# Editing a nanobody against a DUF5678 protein

The target is a DUF5678 domain-containing protein from Myxococcia.

Target sequence: MSRAFGRGERVQWDVLRRHSDYQGLWVALNAVRYDSGIPLEGELVDVDEDLAVLCARIQSAEDTACAILFCEDKSSTARGAVRSG

Starting nanobody, numbered sequentially along the chain: EVQLVESGGGLVQTGGSLRLSCTASGSVTFIEFAGWYRQVPGTQYELVAGISEDGRIKYEDSVKGRFTISRDNAKNTLYLQMNSLKPEDTGMYYCAGTDDFFYRASWGQGTQVTVSS

In silico complex, binder last:
Amino acid sequence: MSRAFGRGERVQWDVLRRHSDYQGLWVALNAVRYDSGIPLEGELVDVDEDLAVLCARIQSAEDTACAILFCEDKSSTARGAVRSG
Amino acid sequence: EVQLVESGGGLVQTGGSLRLSCTASGSVTFIEFAGWYRQVPGTQYELVAGISEDGRIKYEDSVKGRFTISRDNAKNTLYLQMNSLKPEDTGMYYCAGTDDFFYRASWGQGTQVTVSS
């Protein structure tokens, strides 16, 4: 139980990206629902602090349709809210 | 559509050199991340060399001093210079970048590198 959400759990993007367990981490989400191009929610697949490592794991697991997003609470950084993976 | 096209693989003798190239098009870039990965059948993908968003370069320990990653932002092209090749370097090599439109990592189809004794 190292983090608040488990693999396969459907989570709201605004909740996930602001959660203290995920600050500064990359997450991979599957089955993402969007509103006007902005991610709203998805199934948590994987997490890593290192984007290169996360990409390798997602590719090895054949979860290649995942959205990969950077978790940041600050609204002033474009990287955290809508960053393409 | 997103596309990454690798080239430069082939068969080479131990001690030889190869230069891999990868050109990105569409919404794929090497700005957030650029990487070369390899896979030997039956293994997971391993990062060979990567460039992170802050410009720092990382190499797998076994290739340090022999391989050099570089990129040409004007051509949206990533390179891997591979010198002093060993049979252990044999594998399928893939380039990877990020796709700003689809929120994902984008991977090429791979280029085979085979190093003979």
């Amino acid at each position: 139980m190292s983090r608040a959400f488990g693999r396969g759990e459907r989570v709201q993007w605004d909740v996930l990206r602001r959660h203290s367990d995920y600050q500064g981490l990359w997450v991979a989400l599957n089955a993402v629902r969007y509103d006007s191009g902005i991610p709203l929610e998805g199934e948590l697949v994987d997490v890593d602090e290192d984007l290169a490592v996360l990409c390798a794991r997602i590719q090895s697991a054949e979860d290649t349709a995942c959205a990969i997003l950077f978790c940041e609470d600050k609204s002033s950084t474009a990287r955290g809210a809508v960053r393409s993976g | 559509e997103v596309q990454l096209v690798e080239s430069g693989g082939g068969l080479v003798q131990t001690g030889g050199s190869l230069r891999l190239s990868c050109t990105a098009s569409g919404s794929v870039t090497f700005i957030e991340f650029a990487g070369w990965y390899r896979q030997v059948p039956g293994t997971q993908y391993e990062l060979v060399a990567g460039i992170s968003e802050d410009g720092r370069i990382k190499y797998e320990d076994s290739v340090k001093g022999r391989f050099t990653i570089s990129r040409d932002n004007a051509k949206n092209t990533l390179y891997l210079q591979m010198n002093s090749l060993k049979p252990e370097d044999t594998g399928m090599y893939y380039c990877a970048g990020t796709d700003d439109f689809f929120y994902r990592a984008s991977w090429g189809q791979g280029t085979q590198v085979t190093v003979s004794s």

All structures and binding effects described here are computed, and none is measured.

## CDR1 and CDR3 at the target surface

The first mutant combines E32N and F33V in CDR1 with F101L in CDR3. In the starting design, our baseline, Glu32 forms a salt bridge with the target's Arg83, Phe33 rests on its helix at Leu51 and Ala52, and Phe101 has no lasting contact. Predicted affinity decreases sharply. No reliable binding pose emerges, so there are no new contacts to read. Losing a charge pair and shrinking a hydrophobic contact could both contribute.

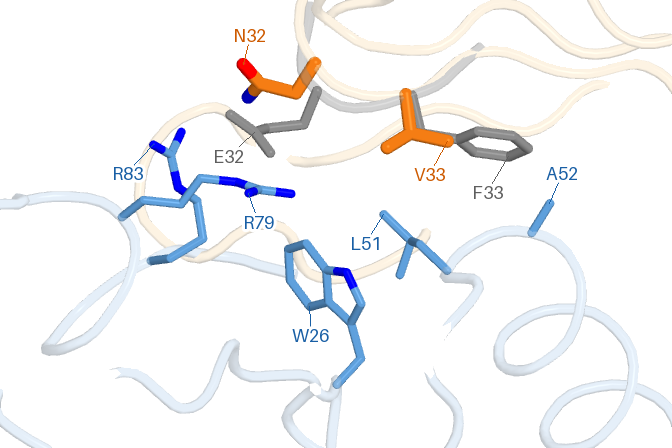
E32N and F33V overlaid on the baseline pose, with old side chains gray, new ones orange and target residues, including Leu51, Ala52 and Arg83, blue. Dashes in these pictures mark polar contacts in a single prediction; some don't hold up in repeat predictions, and the text doesn't count them.

Next come E32Q, Y103F and R104N. Besides Glu32's salt bridge, these involve Arg104, which grazes the target's Thr64–Cys66 loop, and the well-connected Tyr103. That tyrosine lies against the target's Tyr34, Pro39, Ala67, Leu69, Val82 and Arg83, hydrogen bonds to its Gly37 backbone, and pairs backbones with its Ile68. Set against the baseline, the variant's computed binding is far inferior. Its placement is uncertain, and the lost charges cannot be weighed separately from the lost hydroxyl.

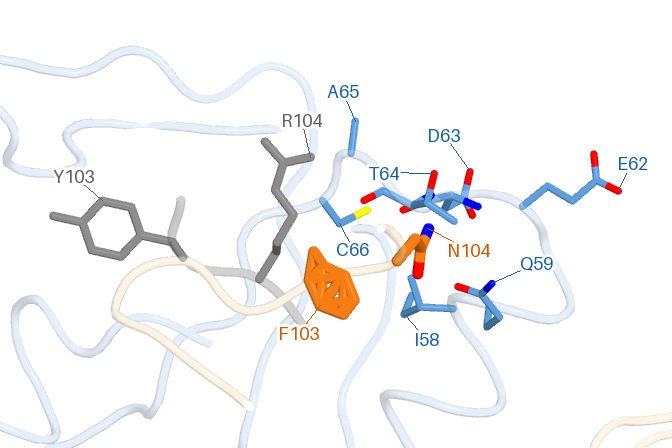
Y103F and R104N overlaid on the baseline pose near target Thr64, Ala65 and Cys66.

E32M, F33Y and D100P alter the binder's contacts with Arg83 and the Leu51–Ala52 patch, along with an aspartate that has no steady partner. In silico, the trio should lower affinity greatly. The model finds no convincing pose. Methionine cannot form a salt bridge and proline restricts the backbone, but neither is tested alone.

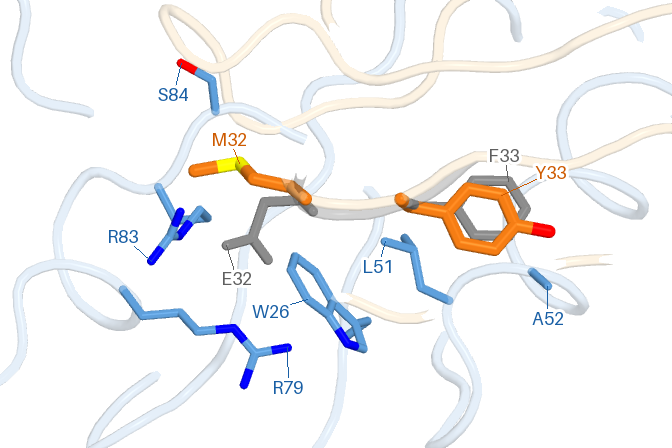
E32M and F33Y overlaid on the baseline pose near target Leu51, Ala52 and Arg83.

E32L and F33W change just those CDR1 residues, the partners of Arg83 and the target helix. It would seem from the prediction that they leave affinity much lower. Again the complex is poorly defined. Tryptophan may be too bulky here, or the acid may be missed.

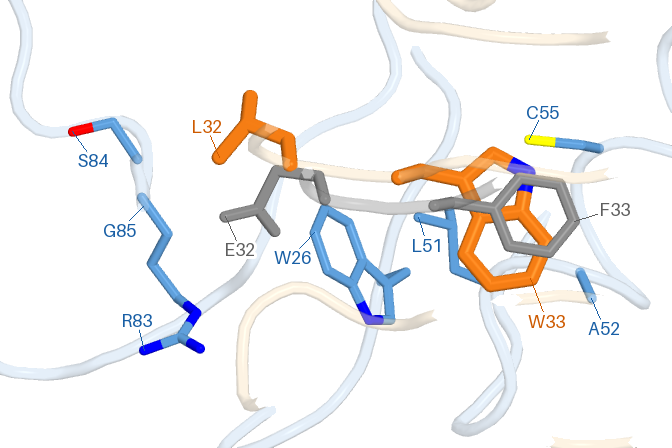
E32L and F33W beside target Trp26, Leu51, Ala52 and Arg83.

## The CDR3 loop and the target's strands

R104K swaps one positive side chain for another where the binder brushes the target's Thr64, Ala65 and Cys66. Engineered into the baseline, it is predicted to loosen binding severely. No trustworthy pose remains, and such light contacts do not explain so large an effect.

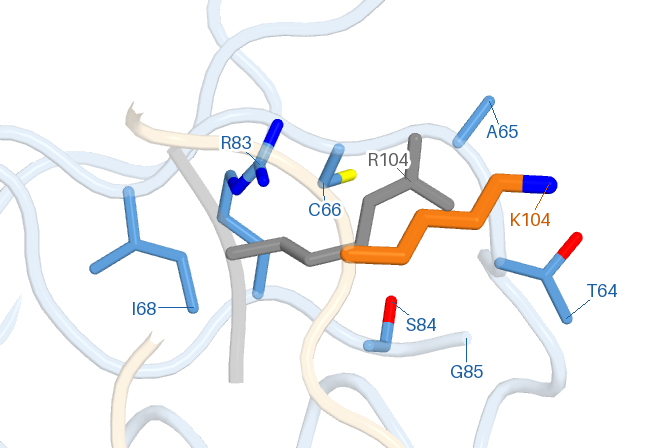
R104K beside target Thr64, Ala65 and Cys66.

The following mutant carries F33Y, T98V and Y103G. Phe33 covers the target's Leu51 and Ala52, Thr98 has no consistent contact, and Tyr103 lies across its strands. Computed affinity falls far below the baseline's. The binder has no settled position. Glycine removes a large packing surface and adds flexibility, a plausible cost, though the other edits may share the blame.

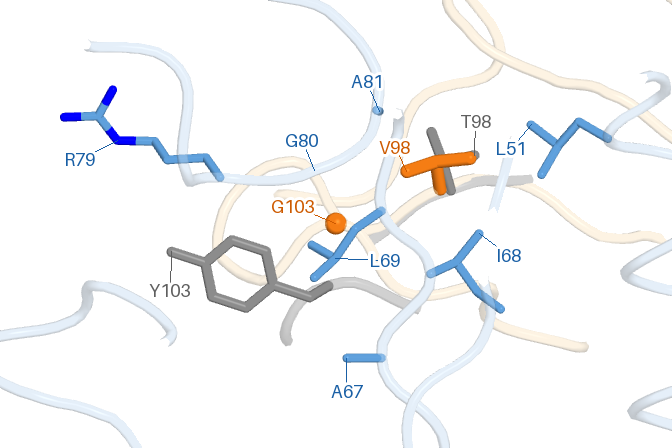
Y103G and T98V with target Leu51, Ala67, Ile68 and Leu69.

D99I replaces a CDR3 aspartate that has no stable contact with the target. The variant's modelled binding proves far inferior to the baseline's, with no dependable pose. Contacts offer no explanation, although Asp99 might help shape its own loop.

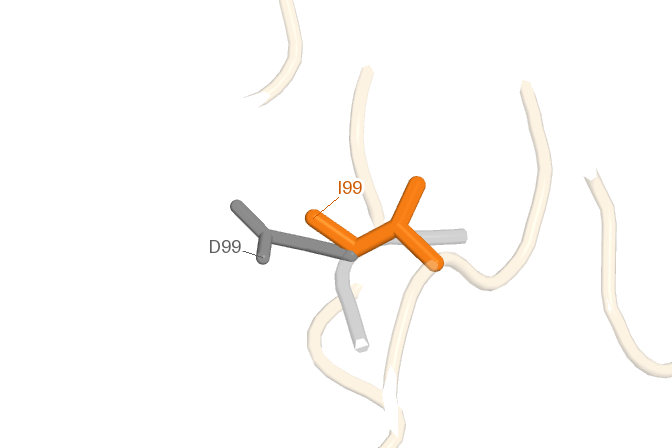
D99I, with no target residue near enough to draw.

E32D, F101Y and Y103S edit the partner of Arg83, the unengaged Phe101 and the tyrosine on the target's strands. In silico, they should lower affinity substantially. The pose is unresolved. Aspartate keeps the charge but has less reach, while serine keeps a hydroxyl but lacks the ring, and either difference could matter.

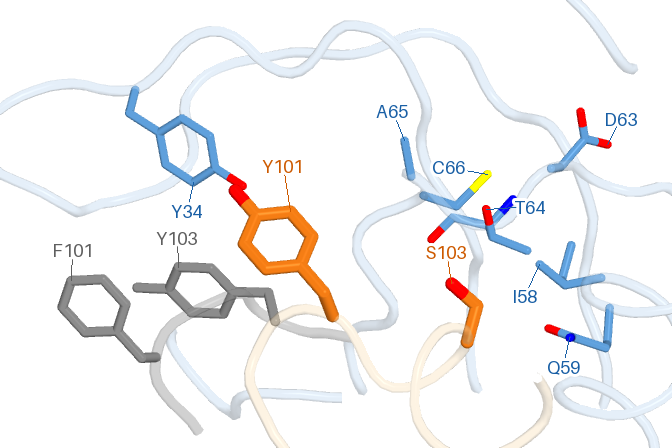
Y103S and F101Y overlaid on the baseline pose near target Tyr34, Thr64 and Cys66.

R104K now returns with D100G and F101Y. Of the original residues, only Arg104 reaches the target, lightly, at its Thr64–Cys66 loop. This combination would seem to leave predicted affinity about where it was, and the baseline stays. Gly100 and Tyr101 make no steady contacts, while Lys104 skims the target's Thr64, Cys66, Ile68 and Ala81. Since R104K alone fares badly, its neighbors apparently compensate, perhaps through loop shape.

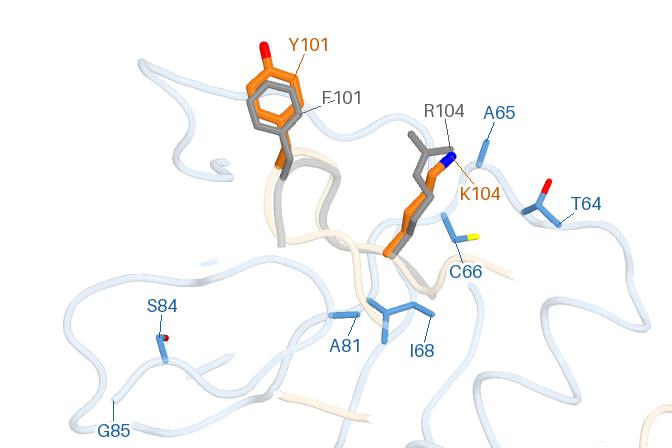
R104K and F101Y with target Thr64, Cys66, Ile68 and Ala81.

Y103F by itself removes only the hydroxyl from the tyrosine that packs on the target's strands and bonds to its Gly37 backbone. Introduced into the baseline, it loosens modelled binding, though less drastically than the earlier losses. The pose is again uncertain. In this baseline, the hydroxyl's hydrogen bond probably helps locate the ring.

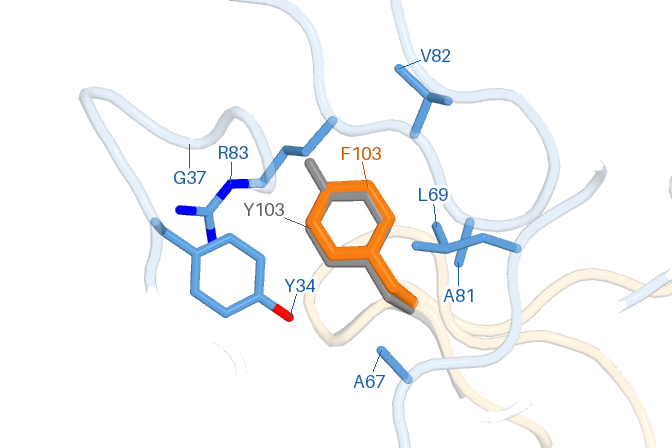
Y103F among target Tyr34, Gly37, Ala67 and Leu69.

F33L, D99N and Y103P affect the ring on the target helix, the unpartnered Asp99, and the residue that pairs backbones with the target's Ile68. Expected affinity decreases steeply, and no credible pose is found. Proline has no backbone NH to donate and could disrupt that pairing, but its effect is not isolated.

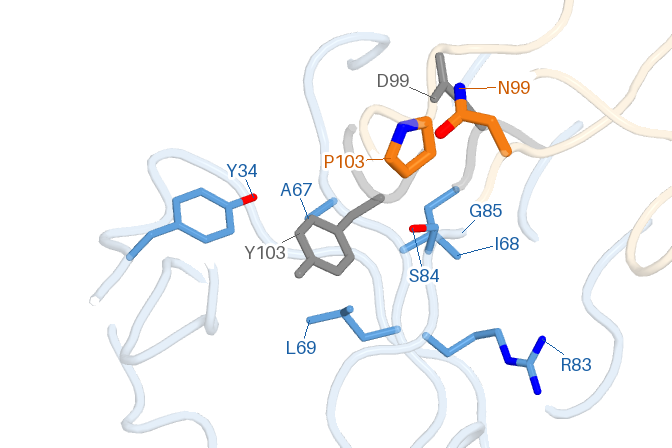
Y103P and D99N overlaid on the baseline pose near target Ala67, Ile68 and Leu69.

## The target helix and the adjoining strand

S52Y in CDR2 and T98V in CDR3 replace small polar residues, neither steadily touching the target. Compared with the baseline, this variant's predicted binding is superior, and it becomes the new baseline. Tyr52 hydrogen bonds to the target's Asp50 and packs against Asp50 and Ala52, while Val98 meets its Leu51. The binder's Tyr103 also gains packing and a hydrogen bond at the target's Ala81. Tyrosine likely supplies reach that serine lacks, and valine offers a methyl in place of a hydroxyl beside leucine. Either or both could account for the gain.

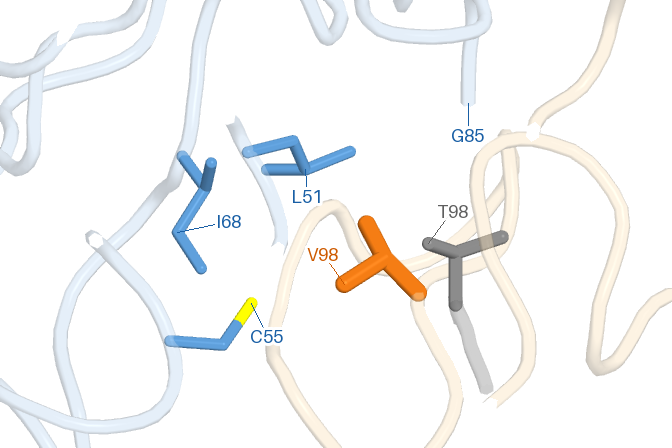
T98V with target Leu51, Cys55 and Ile68.

Y103D and A105L are tried on this baseline. Here Tyr103 pairs backbones with the target's Ile68, packs on its Leu69 and Gly80–Val82, and hydrogen bonds to the Ala81 and Val82 backbone. Ala105 only grazes the target's Cys55 and Ile68. In silico, the pair should lower affinity a great deal. Leu105 packs on Cys55, but Asp103 makes only glancing contacts and loses the backbone pairing. The binder's Val98 leaves Leu51, and its Glu32 loses contacts it now has with the target's Trp26 and Arg79. This spread of losses suggests the binder sits differently.

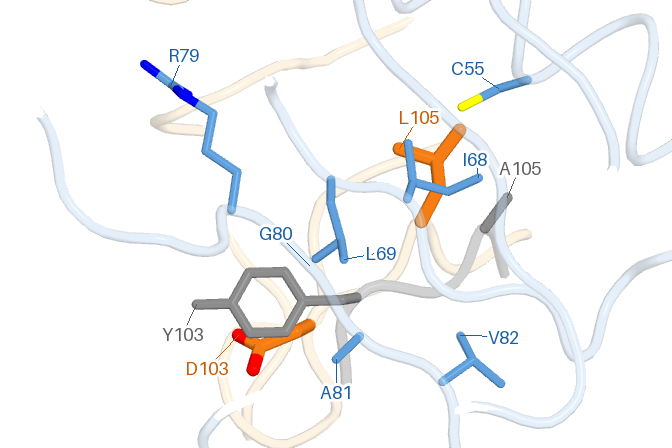
Y103D and A105L with target Cys55, Ile68, Leu69 and Gly80–Val82.

The same edits, Y103D and A105L, are next joined by I31F in CDR1. Tyr103 and Ala105 start from the contacts just described, and Ile31 has no regular target partner. The three would seem to leave computed affinity higher, and all are carried forward. Asp103 keeps the backbone pairing with Ile68 and packs on Leu69. Leu105 covers the target helix at Cys55, Ile58 and Gln59, and Val98 adds a contact with Ile68. These gains apparently outweigh the binder's losses: Tyr45's hydrogen bond to Ser60, Glu53's salt bridge to Arg79, and Trp107's packing on Cys55.

Only I31F separates this mutant from the previous one, yet Phe31 makes no steady target contact. It may act indirectly, by influencing how the loops sit.

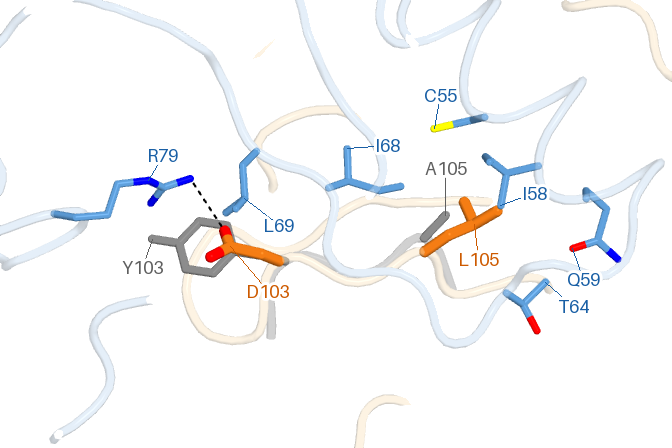
Y103D and A105L with target Cys55, Ile58, Gln59, Ile68 and Leu69.

## Around Trp26, Leu51 and the Thr64–Cys66 loop

E32Q and L105F edit Glu32, now resting on the target's Trp26, and the leucine on its helix. Built into the baseline, they are predicted to loosen binding greatly. Gln32 hydrogen bonds to the target's Arg79. Phe105 keeps the helix contacts, reaches Thr64 and Ile68, and pairs backbones with Cys66, while the binder's Tyr37 and Phe102 also gain contacts. However, Tyr52 loses its hydrogen bond to Asp50, and Val98 comes away from Leu51. The larger ring may displace the binder from those more useful contacts, although E32Q could contribute.

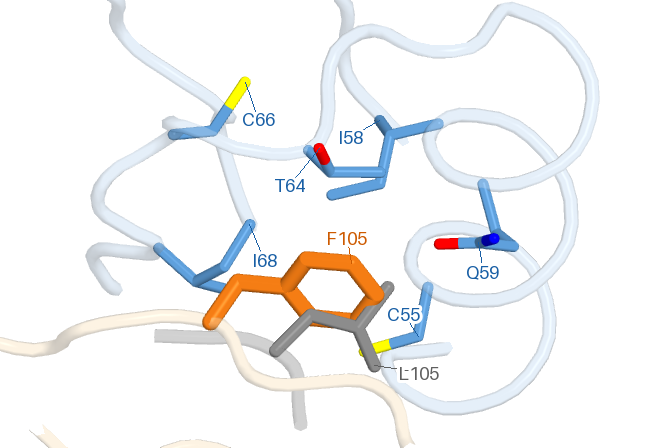
L105F with target Cys55, Ile58, Gln59, Thr64, Cys66 and Ile68.

F33E and R104I change the ring on the target's Leu51 and Ala52 and the arginine that skims its Ala65 and Cys66. Relative to the baseline, predicted affinity decreases heavily, and the model cannot place the binder with confidence. A carboxylate is probably a poor match for that nonpolar patch, but R104I may also cost something.

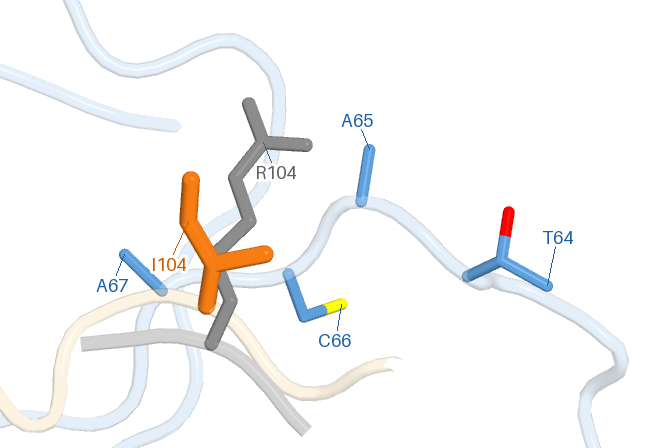
R104I beside target Thr64, Ala65, Cys66 and Ala67.

R104Y alters only that lightly touching arginine. Set against the baseline, its computed binding is inferior. Tyr104 just reaches the target's Cys66, while Val98 loses its packing on Ile68 and Leu105 its packing on Gln59. Position 104 may therefore matter mainly through how it positions the rest of CDR3.

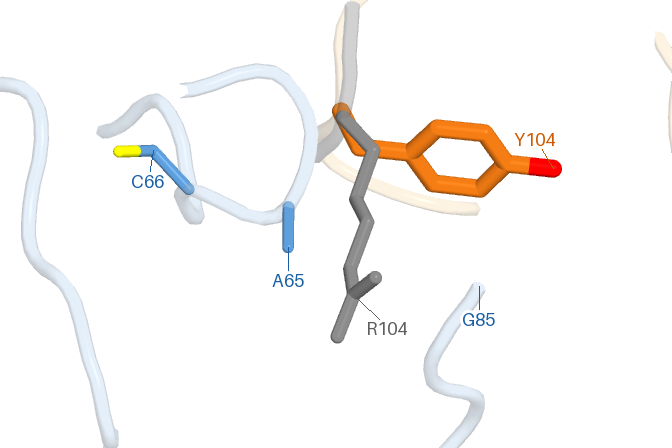
R104Y beside target Ala65 and Cys66.

E32I replaces the glutamate that lies on the target's Trp26 and has no salt bridge in this baseline. In silico, it should raise affinity, and it is kept. Ile32 packs on both Trp26 and the target's Leu51. A branched hydrocarbon probably suits these neighbors better than an unpaired charge. The earlier methionine and leucine edits came with other changes, and at a stage when Glu32 still paired with Arg83.

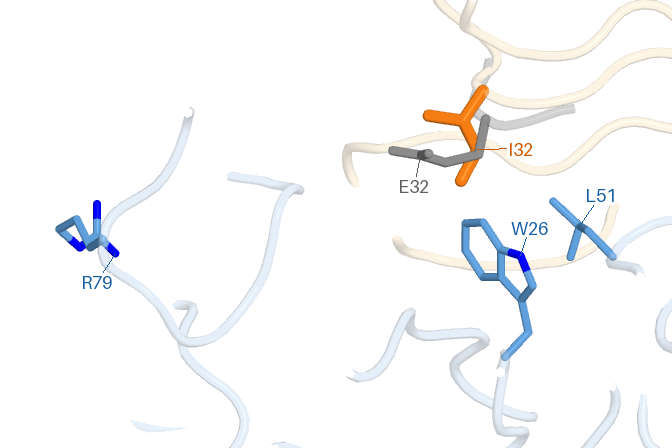
E32I with target Trp26, Leu51 and Arg79.

## What this target wants from a binder

The best design carries I31F, E32I, S52Y, T98V, Y103D and A105L. It is predicted to bind far better than the start, with a confidently modelled interface.

Final sequence: EVQLVESGGGLVQTGGSLRLSCTASGSVTFFIFAGWYRQVPGTQYELVAGIYEDGRIKYEDSVKGRFTISRDNAKNTLYLQMNSLKPEDTGMYYCAGVDDFFDRLSWGQGTQVTVSS

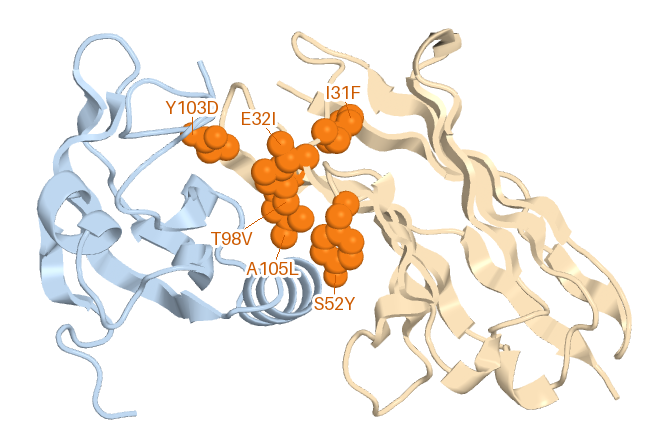
The whole final complex, with the target pale blue, the binder pale orange and side chains that differ from the start as orange spheres.

The predictions favor nonpolar cover for the target's helix and nearby residues. The binder supplies Ile32 on Trp26 and Leu51, Phe33 on Leu51 and Ala52, Val98 on Leu51 and Ile68, and Leu105 on Cys55 and Ile58. Its framework residues Tyr37, Tyr45, Leu47 and Trp107 also lie along that helix, though none is varied here. The target's Asp50 takes polar partners, with a hydrogen bond from the binder's Tyr52 and a salt bridge from its Lys58.

The models also favor keeping the backbone of binder position 103 paired with the target's Ile68. Tyrosine serves there in the earlier designs, and aspartate only in the company of Phe31 and Leu105. Arginine is the safest choice at 104, where it ends up against the target's Ala65.

The predictions argue against replacing Phe33 or Asp99, putting glycine, serine, proline or phenylalanine at 103, and enlarging Leu105 to phenylalanine, although most of this evidence comes from combined edits. Above all, they disfavor changes that pull the binder away from the target's Asp50, Leu51 and Ile68, even when new contacts appear elsewhere.